# Editing a minibinder against a Spo0A C-terminal domain protein

The target was the sporulation initiation factor Spo0A C-terminal domain-containing protein from Cuneatibacter sp. NSJ-177.

Target sequence: MYTKLVKSVILRIAGRPTAIGYRQLTKAVTLVYQSGGTDRNLTTVIYPQIAEEMGSTPQTVARNIARAVEDCWEHGDRKNLEGIARRRLNEKPSPGELIYYIYQYCADMLDGRIKQ

Starting minibinder: QSMAEQYLDLYDRFDDEADERAARRAERRARREAQGGENEEEAEADEEEERQEERNAPDFGGFPPFLPFNPNQ

Predicted structure:
Amino acid sequence: MYTKLVKSVILRIAGRPTAIGYRQLTKAVTLVYQSGGTDRNLTTVIYPQIAEEMGSTPQTVARNIARAVEDCWEHGDRKNLEGIARRRLNEKPSPGELIYYIYQYCADMLDGRIKQ
Amino acid sequence: QSMAEQYLDLYDRFDDEADERAARRAERRARREAQGGENEEEAEADEEEERQEERNAPDFGGFPPFLPFNPNQ
């Protein structure tokens, strides 16, 4: 299932994988996949849906995901992060950028374009 | 069972338990909204529960970055 693949990818980049932002990041990537990879607005569509599912608020979801992005950048495996993004990263990606990097990487793994 | 698989099984258990807590919070929030009123004490307790969950989350360490990774991972 796509969600389990997303979790395994996130575990390879996370500094502290139990931080709630990683669980919310997993849900964000899954929502992008379920919409067929179309561009979805984070603040008006994605974060409110996660907040509703988890009994939280869109602001809290945004903060948690931003903290997870910072955690993987500061404390995670930078080499794995660049491998997933398939590019060199000179600065911390935005939450939207990271969501899309993970989405695309996992989609390519399911298509057999990337071997585990 | 490989060590990587054992790590993933433990994380999945943590994740399942966290999902159950989140689902209960979501149900409480939906019930408050459906009843047309606020219960501010309950809403504040839900927010405190979420903060406490984050504070008490177990430390799993990184996925085998402190173990030699296995090519069959």

All structures and binding effects described here were computed, not measured.

Step 1. E54K and P58T edited the starting design, the first parent. E54, in helix 2, lay against target I20 and hydrogen-bonded to its backbone, while the backbone of loop residue P58 bonded to target T18. The pair ranked far worse, and the complex could not be modelled reliably. Lysine may have been repelled by nearby target R16, though losing the rigid proline could also have mattered.

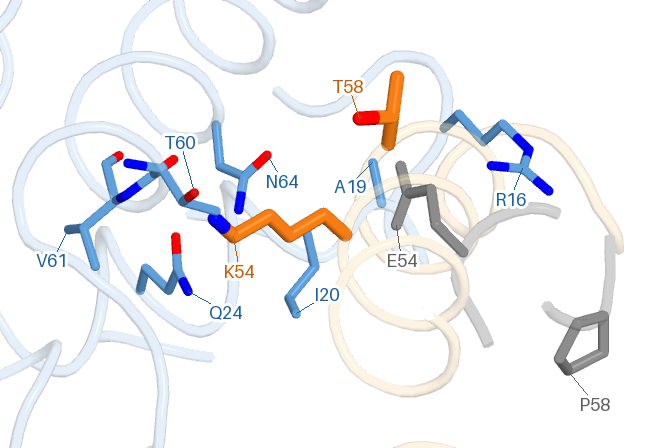
E54K and P58T overlaid on the parent's pose near target R16 and I20, with old side chains gray, new ones orange and target residues blue. Only one of the repeated predictions is pictured each time, with dashes for its possible hydrogen bonds; the description keeps to bonds found in a majority of the models.

Step 2. A18V enlarged a helix 1 alanine that rested against target R23, and E50S shortened a helix 2 glutamate that grazed target I20. The variant underperformed badly in silico, with no dependable placement. Valine is bulkier than alanine and less suited to a helix, but the two edits could not be separated.

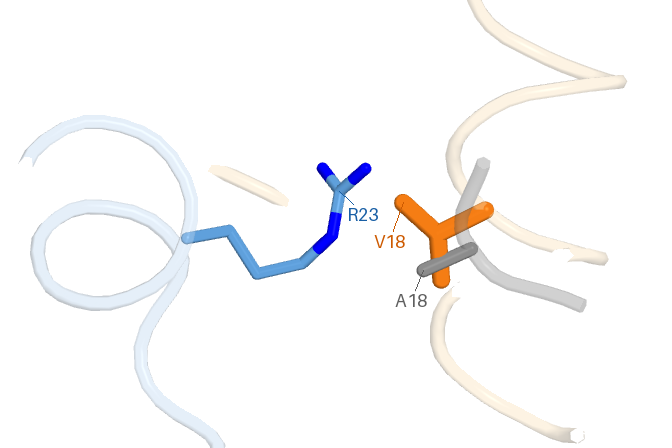
A18V beside target R23.

Step 3. Y11M and D12V changed neighbors in helix 1. Y11 lay against target L11 and P17 and hydrogen-bonded to the P17 backbone, whereas D12 only brushed target K4 and K7. This design came out behind in the prediction, its pose uncertain. Losing the tyrosine's ring and hydroxyl, or an acid near the lysines, could explain it.

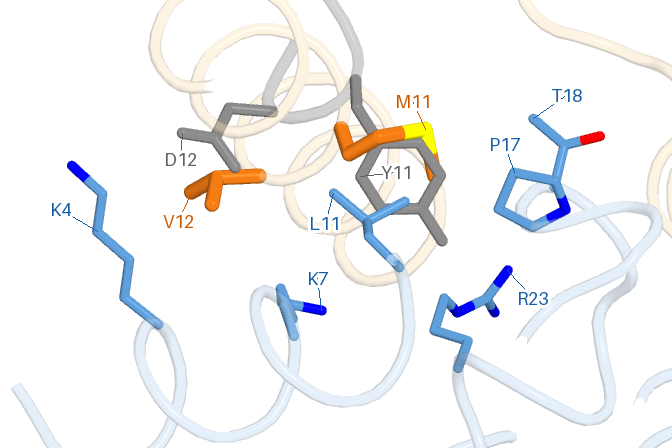
Y11M and D12V near target K4, K7, L11 and P17.

Step 4. Y11F kept the ring beside target L11 and P17 but removed its hydroxyl, and E54S shortened the side chain that met target I20. Together they were predicted to diminish binding sharply, and no trustworthy pose emerged. Either edit could have cost a hydrogen bond to the target's backbone.

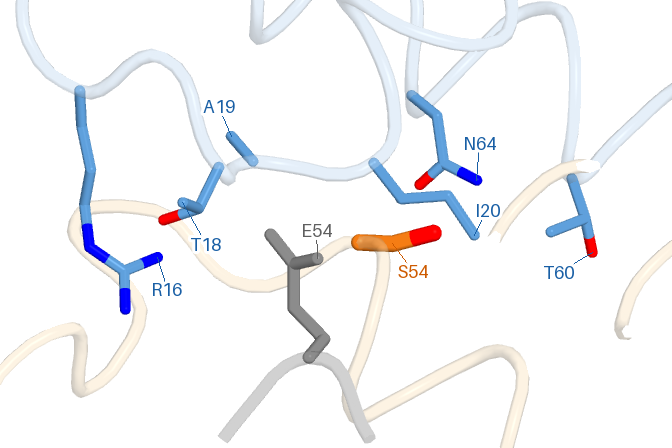
E54S overlaid on the parent's pose near target R16, T18 and I20.

Step 5. F14L and A18L put leucines on helix 1, where F14 had touched target T18 and A18 had touched target R23. The design ranked far worse and could not be placed with confidence. Leucine may have offered too little flat surface at the first site, too much bulk at the second, or both.

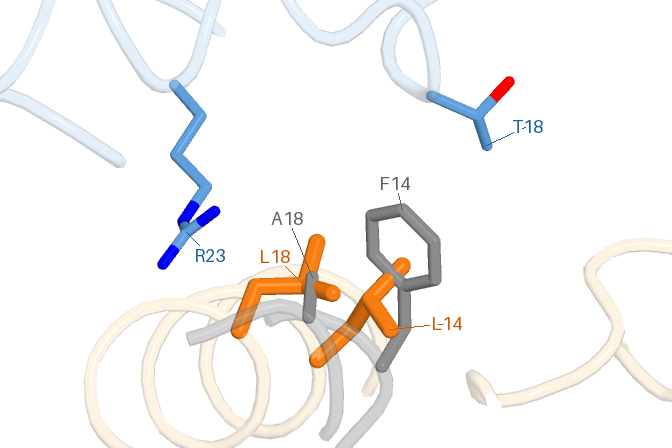
F14L and A18L with target T18 and R23.

Step 6. A57Y enlarged a loop residue that skimmed target R16 and T18, and Q73T changed the binder's last residue, in faint contact with target Q116. The prediction put this pair far behind, without a settled pose. The tyrosine may have crowded the loop, but such light original contacts explained little.

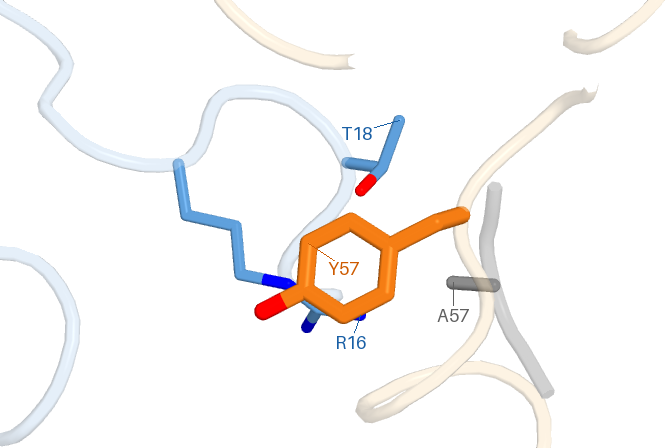
A57Y overlaid on the parent's pose beside target R16 and T18.

Step 7. F14Y added a hydroxyl to the ring lying against target T18. It ranked level with the parent and was not kept. Y14 held the same contact, suggesting that either ring suited the site. Elsewhere, binder Y11 gained target I10 and binder D12 gained target K7, while binder Y7 left target L11 and binder D15 lost its salt bridge to target R23.

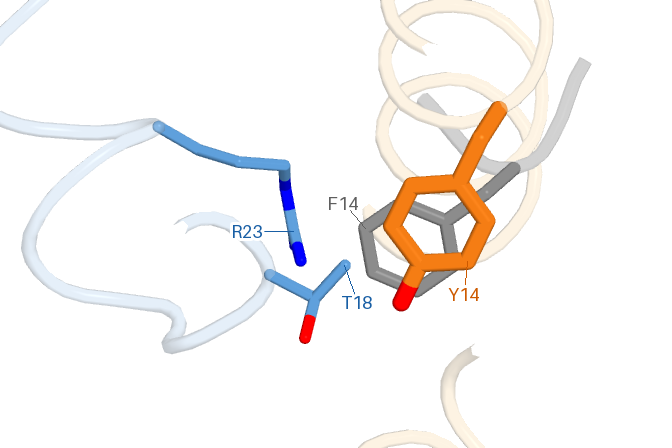
F14Y near target T18 and R23.

Step 8. A22D and R25H lay further along helix 1, where A22 just reached target M54 and R25 had no lasting partner. The variant underperformed in silico, and its position on the target was unclear. A charged aspartate would plausibly sit poorly against methionine, although the histidine could have contributed.

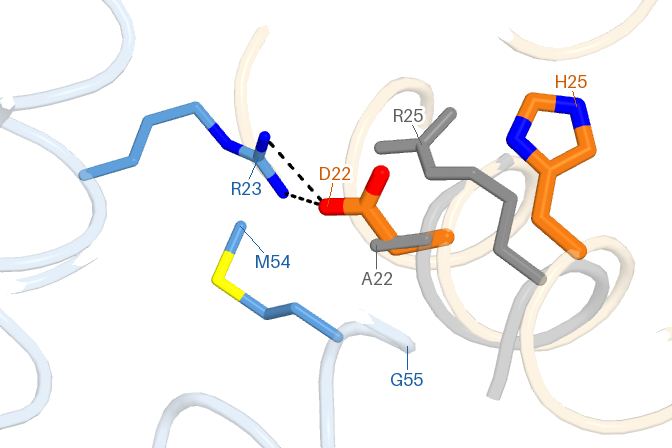
A22D and R25H near target R23, M54 and G55.

Step 9. F14Y and E54Y placed tyrosines at the positions touching target T18 and I20, respectively. The pair came out about even, so the parent stayed. The binder shifted, with Y14 still on target T18 and Y54 now lying along target R16 and hydrogen-bonding to it. Binder P58 lost its bond to target T18. Position 54 apparently could do without a negative charge when another good contact took its place.

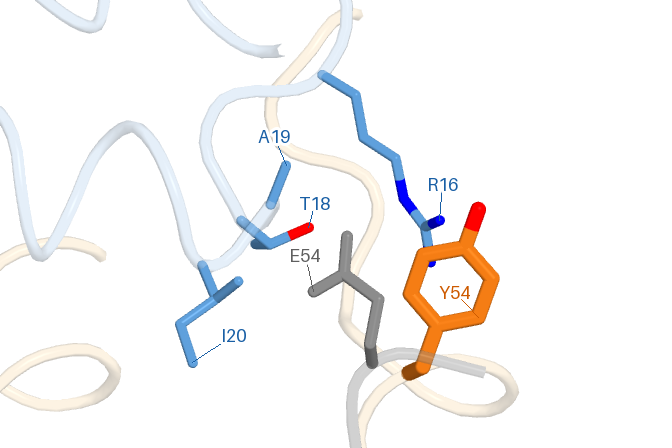
E54Y near target R16, T18, A19 and I20.

Step 10. A18L, on its own, enlarged the alanine against target R23. It ranked worse and gave no reliable pose. As both valine and leucine had appeared here in losing designs, the space beside the arginine was probably tight. The drop was smaller than in step 5, hinting that F14L had carried its own cost.

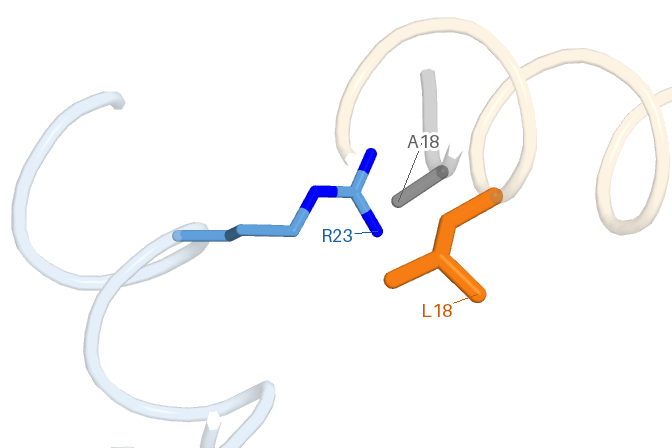
A18L beside target R23.

Step 11. R29Q replaced a helix 1 arginine that touched target G55 and hydrogen-bonded to its backbone, and F63E made a loop residue with no steady partner acidic. The edits were predicted to diminish binding greatly, leaving the arrangement of the complex in doubt. Glutamine may have been too short to reach the target, but the lost phenylalanine could also have mattered.

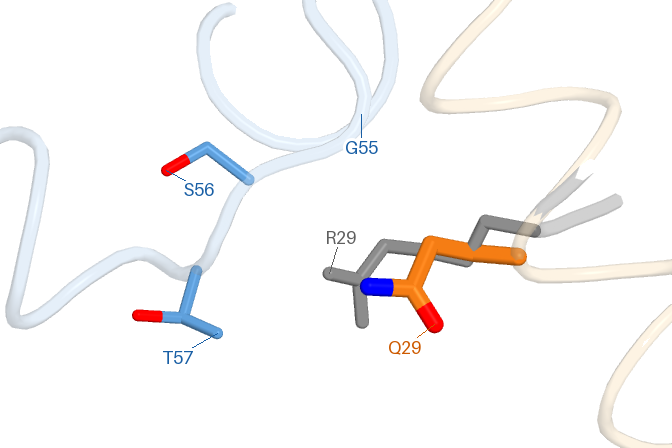
R29Q overlaid on the parent's pose near target G55, S56 and T57.

Step 12. D12P replaced the helix 1 aspartate at the edge of target K4 and K7. It fell far behind in the prediction, with no credible pose. Proline lacks the amide hydrogen a helix needs, so it probably distorted the stretch carrying binder Y11 and F14, besides removing a charge suited to the lysines.

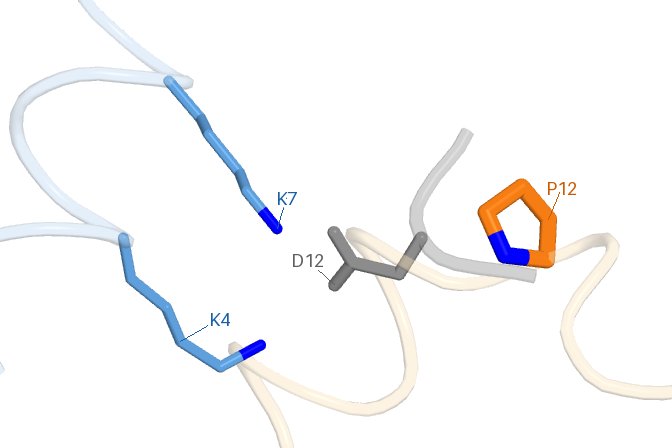
D12P overlaid on the parent's pose near target K4 and K7.

Step 13. E54Q swapped the acid that bonded to the backbone of target I20 for an amide of similar size. The design ranked far worse and could not be positioned reliably. Glutamine, like lysine and serine, may have lacked both glutamate's attraction to target R16 and the broad ring with which tyrosine compensated.

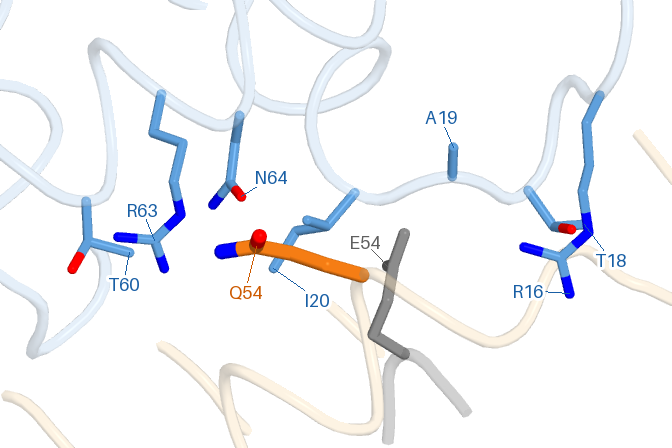
E54Q overlaid on the parent's pose near target R16, I20 and R63.

Step 14. D9E lengthened a helix 1 acid with no steady target contact, and E50M replaced the helix 2 glutamate that grazed target I20. The pair outperformed the parent in silico and replaced it. E9 still had no partner, but M50 settled against target I20 and S56. Binder R25 reached target G55 and the M54 backbone, and binder E47 bonded to target T60, while binder R29 and P58 lost their bonds to target G55 and T18. Methionine probably suited the isoleucine better than an acid did, though E9 may have helped by steadying the helix.

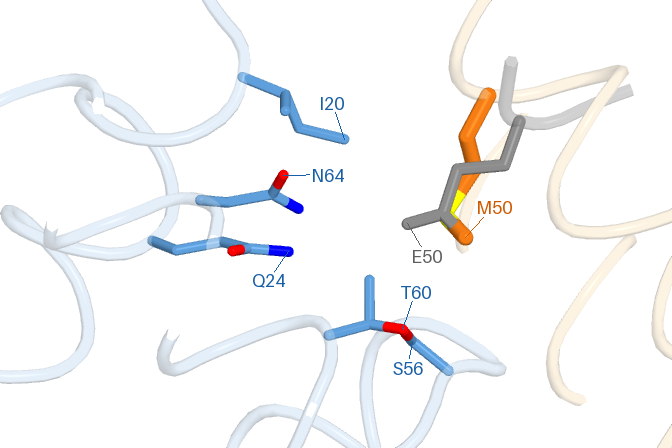
E50M near target I20, Q24 and S56.

Step 15. R25Y replaced the arginine now touching target G55 and bonded to the target M54 backbone, and Q73T altered the terminal residue, now against target G83. This variant ranked far worse, with no convincing pose. Tyrosine may have fitted poorly in place of a flexible arginine, but Q73T had also been part of the large loss in step 6.

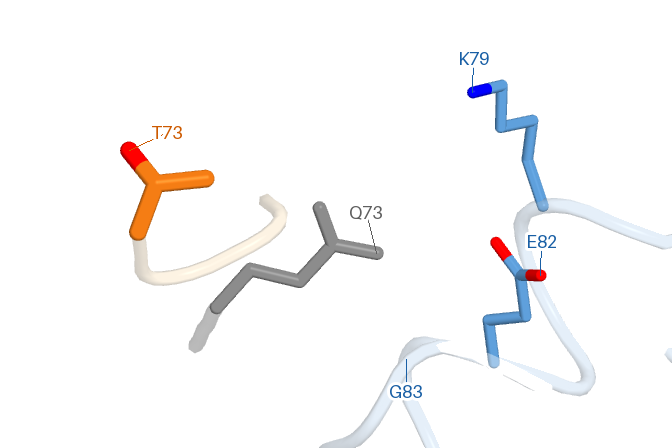
Q73T overlaid on the parent's pose near target K79, E82 and G83.

Step 16. F14Y again changed the ring against target T18, this time in the parent carrying E9 and M50. It came out behind in the prediction. Y14 kept its contact and binder L8 gained target K4, K7 and L11, but binder Y7 and R25 lost their partners. The hydroxyl may have nudged helix 1, at a cost not seen in the earlier parent.

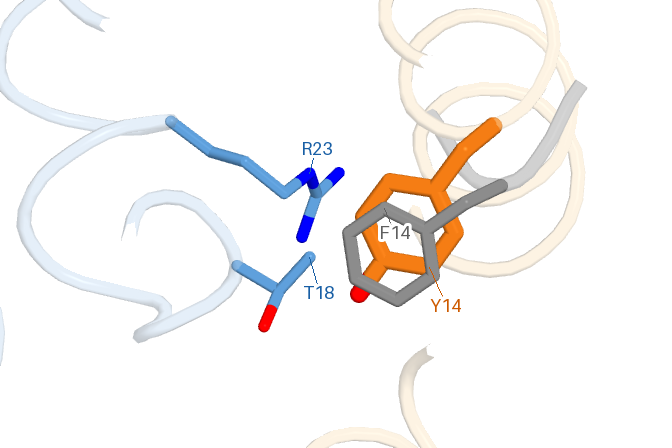
F14Y with target T18 and R23.

Step 17. R29Q, now alone, shortened the arginine that touched target G55 and, in this parent, bonded to the target S56 backbone. It was predicted to diminish binding. Q29 found no stable partner, the binder shifted, and the contacts of binder R25 and E47 disappeared, although binder L8 again met the target. Arginine's reach probably helped to pin this part of helix 1.

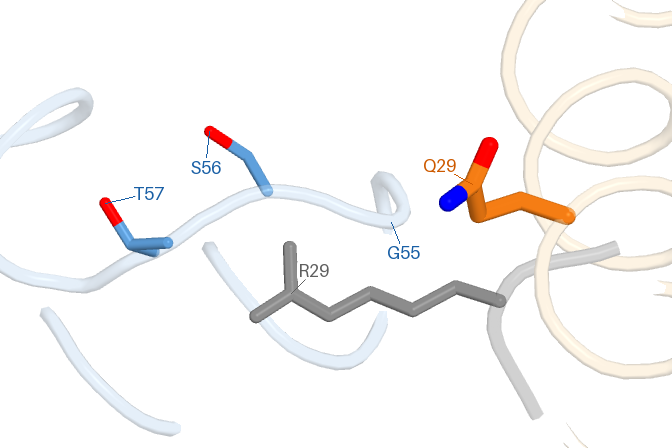
R29Q near target G55, S56 and T57.

Step 18. F14Y, at the target T18 contact, was paired with D15S, which removed the helix 1 aspartate salt-bridged to target K7 and R23. The design ranked better and became the parent. In a shifted pose, Y14 stayed on target T18 and S15 lay against target K7. Binder L8 gained target K4, K7 and L11, while binder R25 and E47 lost their contacts. Since F14Y alone had underperformed in the same parent, D15S made the difference, at least alongside Y14. A smaller residue may have let the helix seat better, but the L8 contacts were not a sufficient explanation, having also appeared in steps 16 and 17.

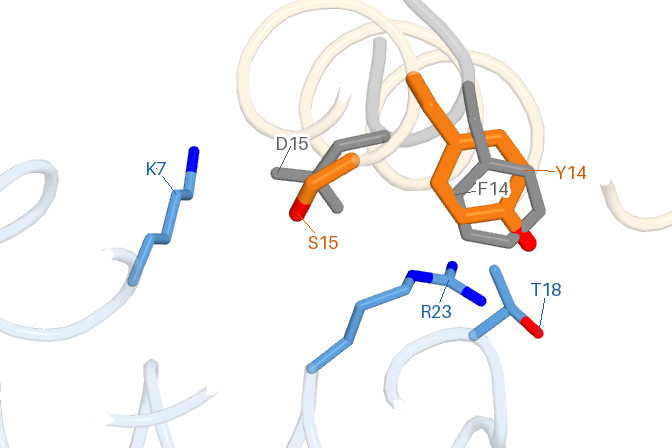
F14Y and D15S near target K7, T18 and R23.

Step 19. G62P replaced a loop glycine that had no steady contact with the target. It was predicted to boost binding and was kept. P62 had no partner either, and binder Y11 lost its contact with target I10, so the contacts did not explain the gain. Proline may have stiffened the loop between binder F60 and F63 in a useful shape.

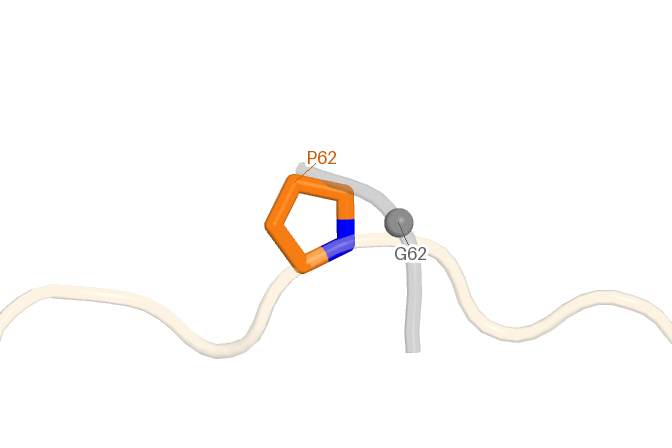
G62P, with no target residue close enough to be drawn.

The best design carried D9E, F14Y, D15S, E50M and G62P. It ranked far better than the start, and its interface was predicted with confidence.

Final minibinder: QSMAEQYLELYDRYSDEADERAARRAERRARREAQGGENEEEAEADEEEMRQEERNAPDFGPFPPFLPFNPNQ

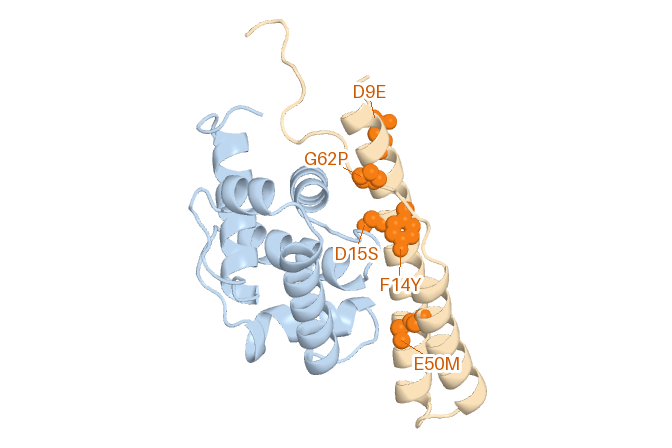
The final complex, with the target pale blue, the binder pale orange and side chains that differ from the start as orange spheres.

The predictions favored an unbroken helix 1 with hydrophobic and aromatic side chains along one face. Binder Y7, L8 and Y11 covered target L11, Y11 also bonded to the target P17 backbone, and a ring at position 14 met target T18. Acids at binder positions 12 and 16 paired with target K7, and binder D19 with target R23 and K27. Not every salt bridge was worth keeping, since serine was preferred at position 15 alongside Y14. Small alanines sat at 18, against target R23, and at 22 and 26, against target M54, while a long arginine at 29 reached the target G55 backbone.

Beyond that helix, the predictions favored glutamate at binder position 54, which ended up salt-bridged to target R16, with tyrosine tolerated in one background. M50 arrived with a gain but kept no steady contact in the final model. The loop was favored with proline at 62, and it laid binder A57, P58 and F60 on target T18, F63 on target L11 and R12, and F66 on target R12. The clearest things to avoid, each predicted from a single edit, were proline at binder position 12, leucine's bulk at 18, and glutamine at 29 or 54.